The starting design is a helical minibinder of 89 residues, set against an FHA domain-containing protein from an unclassified Chloroflexota bacterium.

Target sequence: MNIYAGIQTKAFLIVQRGEEIGEQIILDKQRTTIGRNTDNVIVLTDPRVSRYHAVIQLDPTNGQLSIIDLGSTNGVMVNDRQISRGLPYPLQPRNSIIIGQSVFKLQVRPEGYQPVRPPDRANDPNITQYLEMKRLFS

Starting binder: GEKEKRKKLKALINKLKEELKEIVKKGKGNVAKINKELAKVAKEVREIVKNDPELKERVQDGLMKGAMEVSDPKVGFLFISLHVQVKAQ

Predicted complex (target, then binder):
Amino acid sequence: MNIYAGIQTKAFLIVQRGEEIGEQIILDKQRTTIGRNTDNVIVLTDPRVSRYHAVIQLDPTNGQLSIIDLGSTNGVMVNDRQISRGLPYPLQPRNSIIIGQSVFKLQVRPEGYQPVRPPDRANDPNITQYLEMKRLFS
Amino acid sequence: GEKEKRKKLKALINKLKEELKEIVKKGKGNVAKINKELAKVAKEVREIVKNDPELKERVQDGLMKGAMEVSDPKVGFLFISLHVQVKAQ
Repeated sequence: MNIYAGIQTKAFLIVQRGEEIGEQIILDKQRTTIGRNTDNVIVLTDPRVSRYHAVIQLDPTNGQLSIIDLGSTNGVMVNDRQISRGLPYPLQPRNSIIIGQSVFKLQVRPEGYQPVRPPDRANDPNITQYLEMKRLFS
Repeated sequence: GEKEKRKKLKALINKLKEELKEIVKKGKGNVAKINKELAKVAKEVREIVKNDPELKERVQDGLMKGAMEVSDPKVGFLFISLHVQVKAQ
């Protein structure tokens, strides 16, 4: 469970390049492993990806996400930085993660967010809440 | 042989797993002592698998599987750290 500004949140990876572009992968596990081996949570068939390439960790005490390069051959990039192997690197909303030929974007949304009805006929307090949440977490 | 190496590795990892669970359960631990023990175990594992790449790969897979099975994030991170140290040889 992630908390930003006193709001419970959910984190997702959006596949921007590679396999299944546009796919959203929920980061709701303590550890989300990424690699070529089929027992990873995120399985990549890219031969440039190590069998166990990286892991994204969720710290249950403060809701922070970090990524650890598990000693990969070709490394992990976060934005424009190749991260050090074996050391947790903190992730922030909108960071891009590059592993092999795959690019993922981290997105954080409020938990319990629901689509707001179109406001075409009434003052709908849900539309105000929706727009506020969307601006905070897009 | 391989049976003896596998038995030693299993014993090492199980012993470390139980020690780490007790440290977490009691909420007490010396970080320096924990890191020293991890480095010691990593060194022993590296020596056992030194010239056996198939066994090394199985050990690395086993450490990652162990990390995914434990619910405590501190214990899970320690397994991940061991995996990285074994791989870095």

The binder rests its third and fourth helices on the target's strands and loops. From helix 3, E57 and D61 form salt bridges with target R51, M64 lies against target Y52 and L70, and M68 covers target T33. Binder A67, V70 and S71 make backbone hydrogen bonds around target Q30 and R31. From helix 4, F77 meets target I68 and P88, while I80, H83 and V84 gather around target L70 and K87 reaches target G71.

Every structure and every shift in binding described here comes from computation, with none measured. Each candidate is built on, and compared with, the template, meaning the best design so far.

## Candidate 1

L16→N gives higher predicted affinity. This helix 1 position has no lasting contact with the target as either leucine or asparagine, so the contacts do not explain the gain. N16 joins the template.

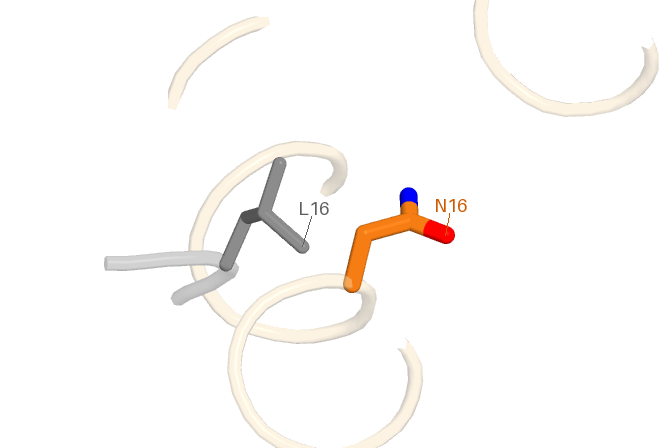
L16→N, with no target residue near enough to draw; close-ups show the old side chain in gray, the new in orange and target residues in blue. Only one of the repeated predictions is pictured each time, with dashes for its possible hydrogen bonds; the text follows the consensus of the predictions, so the two can differ.

## Candidate 2

With E57→Y + V84→D, predicted affinity is much lower. No reliable binding pose emerges. Tyrosine cannot keep the salt bridge from E57 to target R51, and aspartate puts a charge where valine lay against target L70 and G86. Either could be responsible, and the template stays.

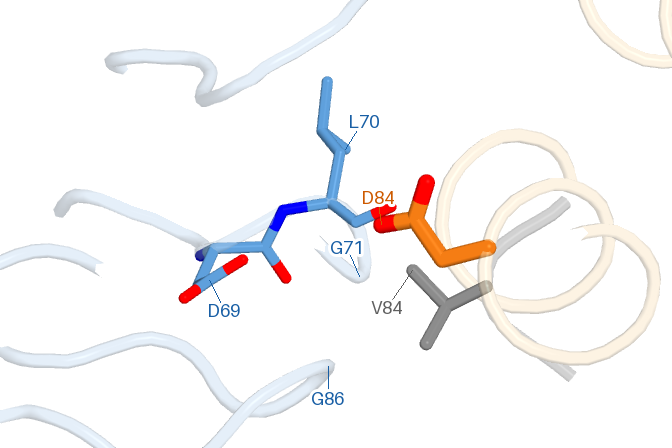
V84→D overlaid on the template's pose, with target D69, L70, G71 and G86.

## Candidate 3

V84→Q + K87→Y also sends predicted affinity far lower. The complex cannot be modelled with confidence. Glutamine brings a polar group to the nonpolar contact with target L70, while a stiff ring replaces the flexible lysine that hydrogen-bonded to the backbone of target G71. Both are plausible costs, and neither is kept.

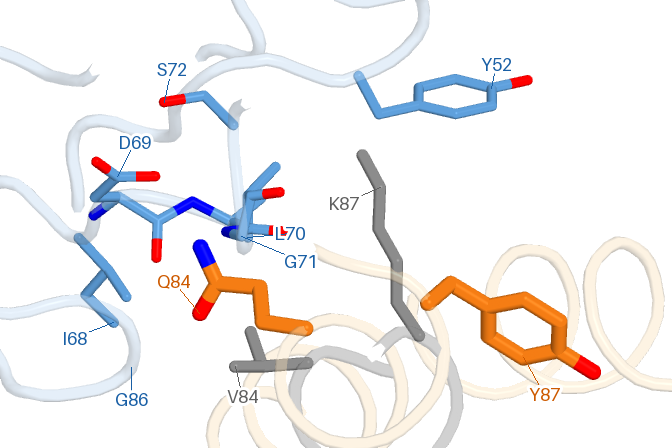
V84→Q + K87→Y overlaid on the template's pose, with target Y52, I68 to S72, and G86.

## Candidate 4

Predicted affinity is far lower for M68→L + G76→D. Again the binder's placement is uncertain. Branched leucine may fit target T33 less well than methionine, or aspartate may crowd a spot where glycine only grazed target R31. The pair is dropped.

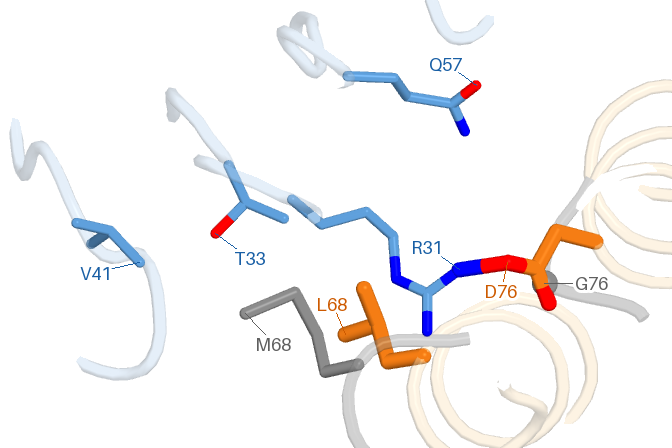
M68→L + G76→D, with target R31, T33, V41 and Q57.

## Candidate 5

M64→Y + V70→D leaves predicted affinity much lower. No convincing pose is found. Tyrosine may be too bulky for the place M64 fills against target Y52 and L70. Binder V70 bonded to target R31 through its backbone, which aspartate could also do unless it reshapes the loop. The template is unchanged.

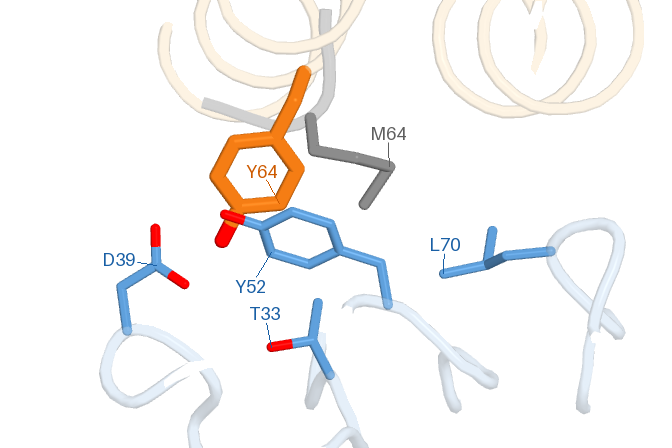
M64→Y overlaid on the template's pose, with target T33, D39, Y52 and L70.

## Candidate 6

For G1→S + K87→R, predicted affinity is higher. Arginine keeps the lysine's contact with target G71 and adds hydrogen bonds to target S50 and the backbone of target Y52 and L70. Its guanidinium group can serve several acceptors at once. Position 1 stays clear of the target, making R87 the likelier contributor, though it is not tested alone. Both carry forward.

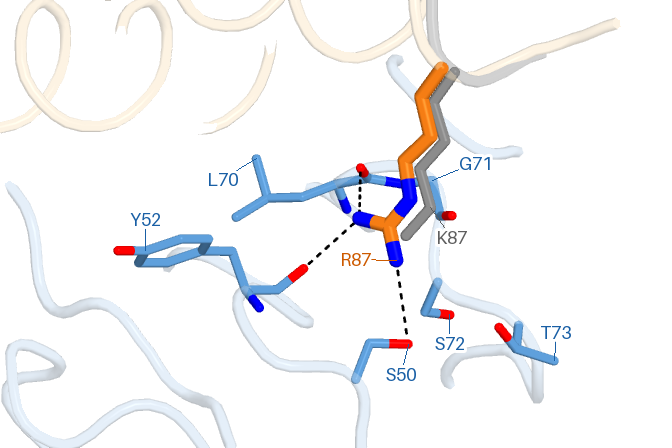
K87→R with the old binder overlaid on the new pose, beside target S50, Y52 and L70 to T73.

## Candidate 7

R6→E + L63→R makes predicted affinity much lower. The binder has no dependable pose, although neither original residue held a steady contact with the target. Arginine in place of leucine might disturb the binder's own packing, but the contacts offer no explanation. The template stands.

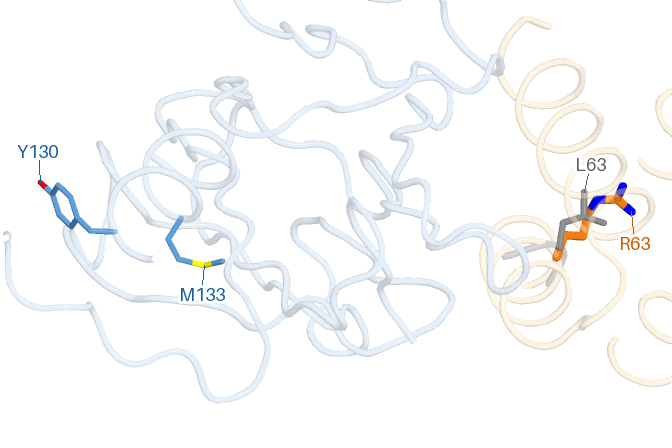
L63→R, with target Y130 and M133.

## Candidate 8

After I13→Y, predicted affinity is essentially unchanged. Neither side chain engages the target from this helix 1 position, so the added ring appears to offer nothing. I13 stays.

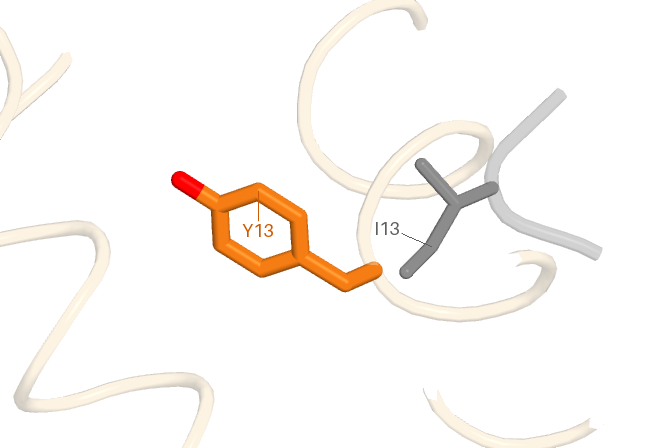
I13→Y with the old binder overlaid on the new pose, and no target residue close enough to show.

## Candidate 9

Lower predicted affinity follows N14→D + S71→Y. Binder Y71 retains the backbone hydrogen bond to target Q30, and position 14 remains out of contact. The contacts leave the loss unexplained, and both substitutions are set aside.

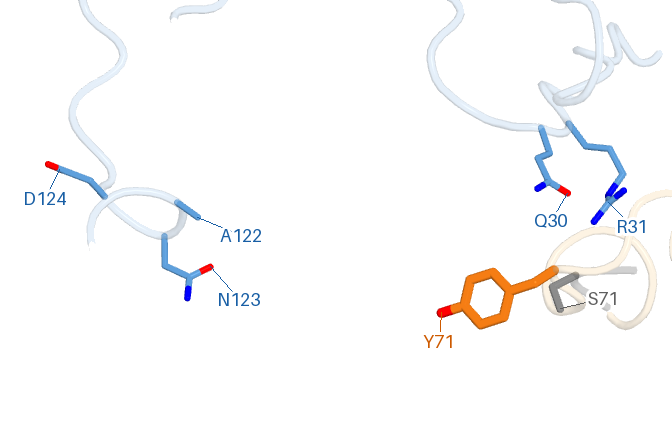
S71→Y, with target Q30, R31, A122, N123 and D124.

## Candidate 10

R6→Q + K33→I yields higher predicted affinity. Neither position holds a contact with the target, but the pose shifts. In helix 2, binder V31 leaves target P88 for M133 and K134, and binder I34 settles against target F137. This largely nonpolar packing on the target's C-terminal helix may account for the gain, though which substitution prompts it is unknown. Both enter the template.

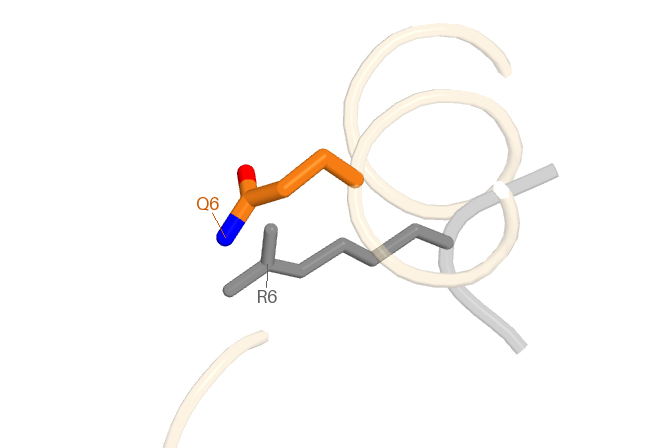
R6→Q with the old binder overlaid on the new pose, and no target residue within drawing range.

## Candidate 11

Predicted affinity is higher with R46→Q + H83→F. In the template, histidine only brushes target L70, whereas phenylalanine packs against both L70 and Y52. A hydrophobic ring suits these neighbours and is the likelier cause, since position 46 stays out of contact. The gain comes even as binder D61 leaves target Y52, and binder R87 loses its bond to target S50 and its packing on L70. Both substitutions are retained.

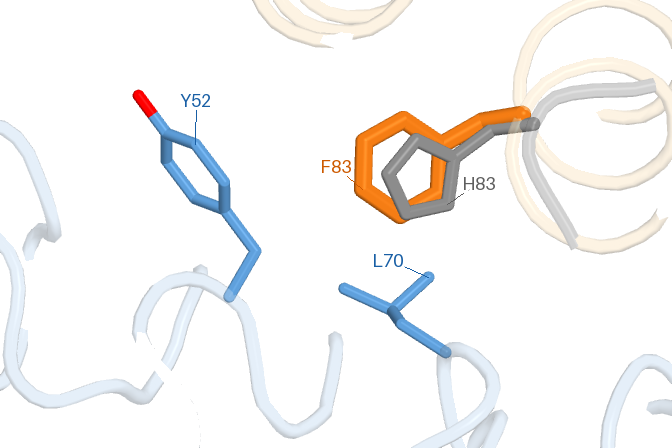
H83→F, with target Y52 and L70.

## Candidate 12

R87→Q leaves predicted affinity about the same. Glutamine still rests on target G71 but lacks the hydrogen bonds to the backbone of target Y52 and L70. Those bonds therefore seem dispensable in this template, a reminder that a visible bond need not add much. R87 remains.

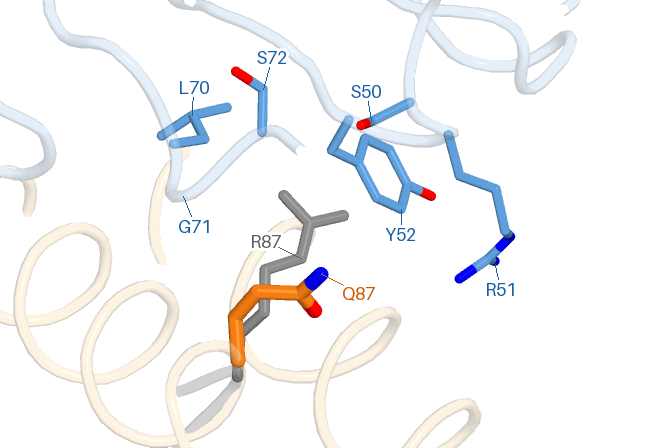
R87→Q, with target S50 to Y52 and L70 to S72.

## Candidate 13

With D61→Y + V84→A, predicted affinity is far lower. Tyrosine trades the salt bridge with target R51 for packing against target Y52. Alanine, shorter than valine, loses target L70 and scarcely reaches G86. Lost charge pairing and lost hydrophobic cover could both contribute, and the template is kept.

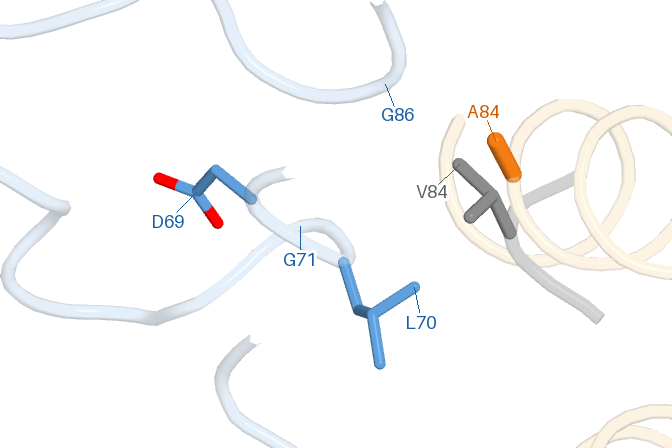
V84→A, with target D69, L70, G71 and G86.

## Candidate 14

E57→Y + R87→Y gives much lower predicted affinity. Binder Y57 still lies against target R51, with a hydrogen bond replacing the salt bridge, while Y87 loses hold of the target altogether. New contacts from binder Q60 to target R51 and Y52, and from binder V31 to target Y130, apparently do not compensate. Neither tyrosine is adopted.

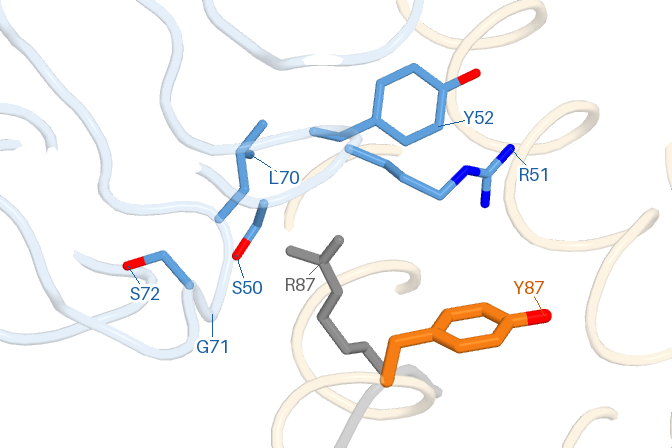
R87→Y, with target S50 to Y52 and L70 to S72.

## Candidate 15

Predicted affinity is much lower after K74→V + I80→E. Glutamate gains a salt bridge to target R31 and a hydrogen bond to target Q57, and its packing moves from target I68 to L70. Valine loses the lysine's contact with target F137, and binder V31 and I34 lose their grip on the same target helix. The new polar bonds seem a poor exchange for that packing. The template stays.

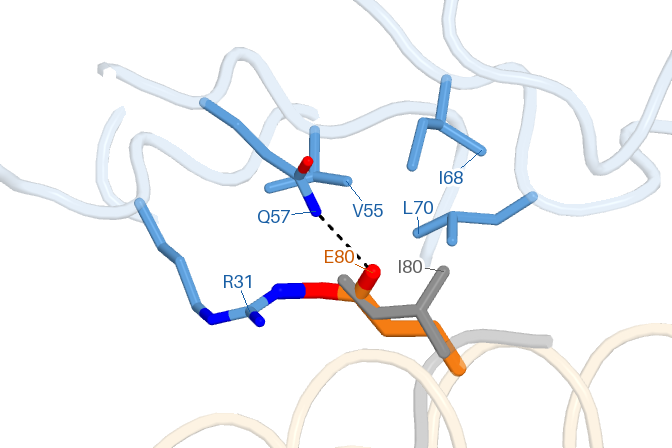
I80→E, with target R31, V55, Q57, I68 and L70.

## Candidate 16

L78→I results in lower predicted affinity. Isoleucine branches closer to the backbone and no longer meets target F137. The pose shifts, bringing binder M68 to target Y52 and binder P73 to target P60, while binder V31 and I34 lose their packing on target M133, K134 and F137. This lone substitution suggests that shape matters here even when size and hydrophobicity are preserved. L78 is kept.

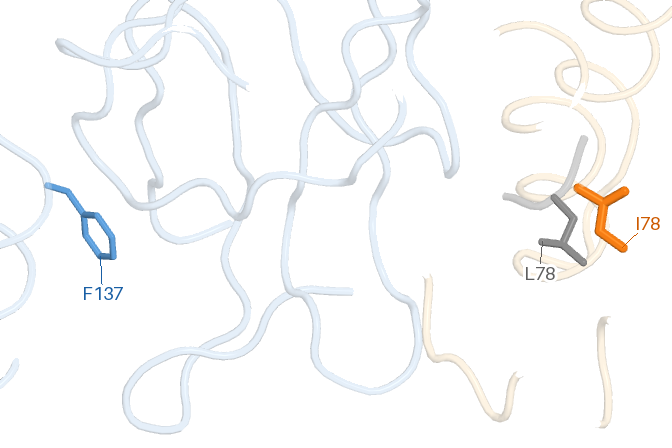
L78→I, with target F137.

## Candidate 17

For D61→W + M68→D, predicted affinity is lower. Tryptophan hydrogen-bonds to target D39 but gives up the salt bridge with target R51. Aspartate loses methionine's packing on target T33 and hardly touches R31. Binder M64 also parts from target Y52, and binder P73 loses its backbone bond to target R31. The cost cannot be assigned to either substitution, and neither is kept.

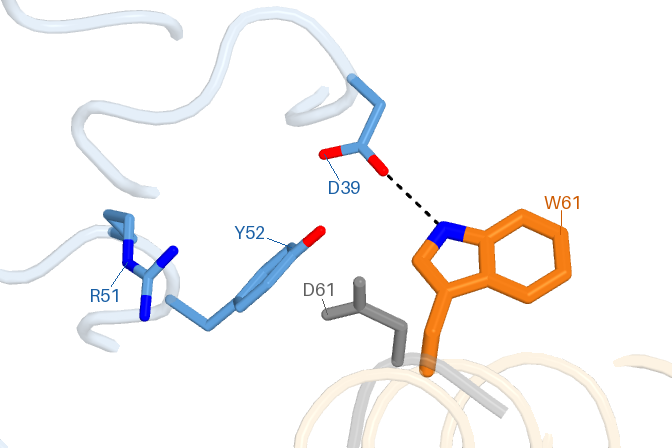
D61→W, with target D39, R51 and Y52.

## What the predictions favor

The best design is candidate 11, carrying G1→S + R6→Q + L16→N + K33→I + R46→Q + H83→F + K87→R. Its predicted affinity is far higher than that of the starting design, and its interface is modelled with confidence.

Final binder: SEKEKQKKLKALINKNKEELKEIVKKGKGNVAIINKELAKVAKEVQEIVKNDPELKERVQDGLMKGAMEVSDPKVGFLFISLFVQVRAQ

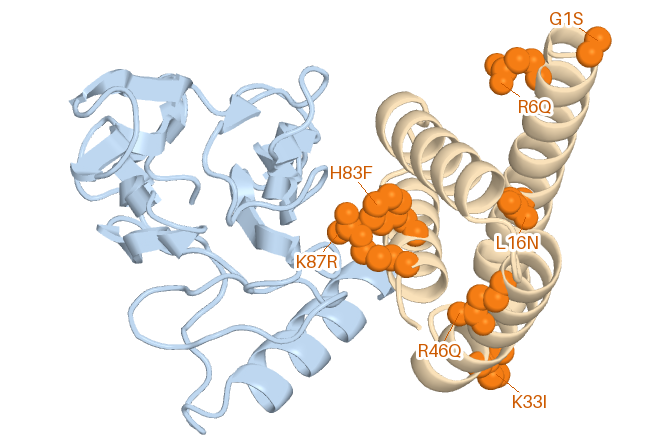
The final complex, with the target in pale blue, the binder in pale orange and side chains that differ from the start as orange spheres.

The predictions favor hydrophobic cover for target Y52 and L70, supplied by binder M64, F83 and V84, with binder M68 on target R31 and T33 and binder I80 on target R31 and I68. They also favor close packing on the target's C-terminal helix, where binder V31, I34, K74, F77 and L78 converge on F137. Leucine is preferred to isoleucine at binder position 78.

Among polar contacts, the preference is for acidic side chains at binder positions 57 and 61, facing target R51. Position 87 appears to suit a long, flexible polar residue that reaches target G71, with arginine and glutamine about equal. Binder S71 and P73 supply backbone bonds to target Q30 and R31.

The predictions argue against aromatic rings at binder positions 57, 61 and 87, acids at 68 and 80, and a smaller or polar residue at 84. Each was tried only alongside another substitution, so these warnings are tentative. Overall, the models favor preserving the nonpolar packing and the charge pairing with target R51 over trading them for new polar bonds.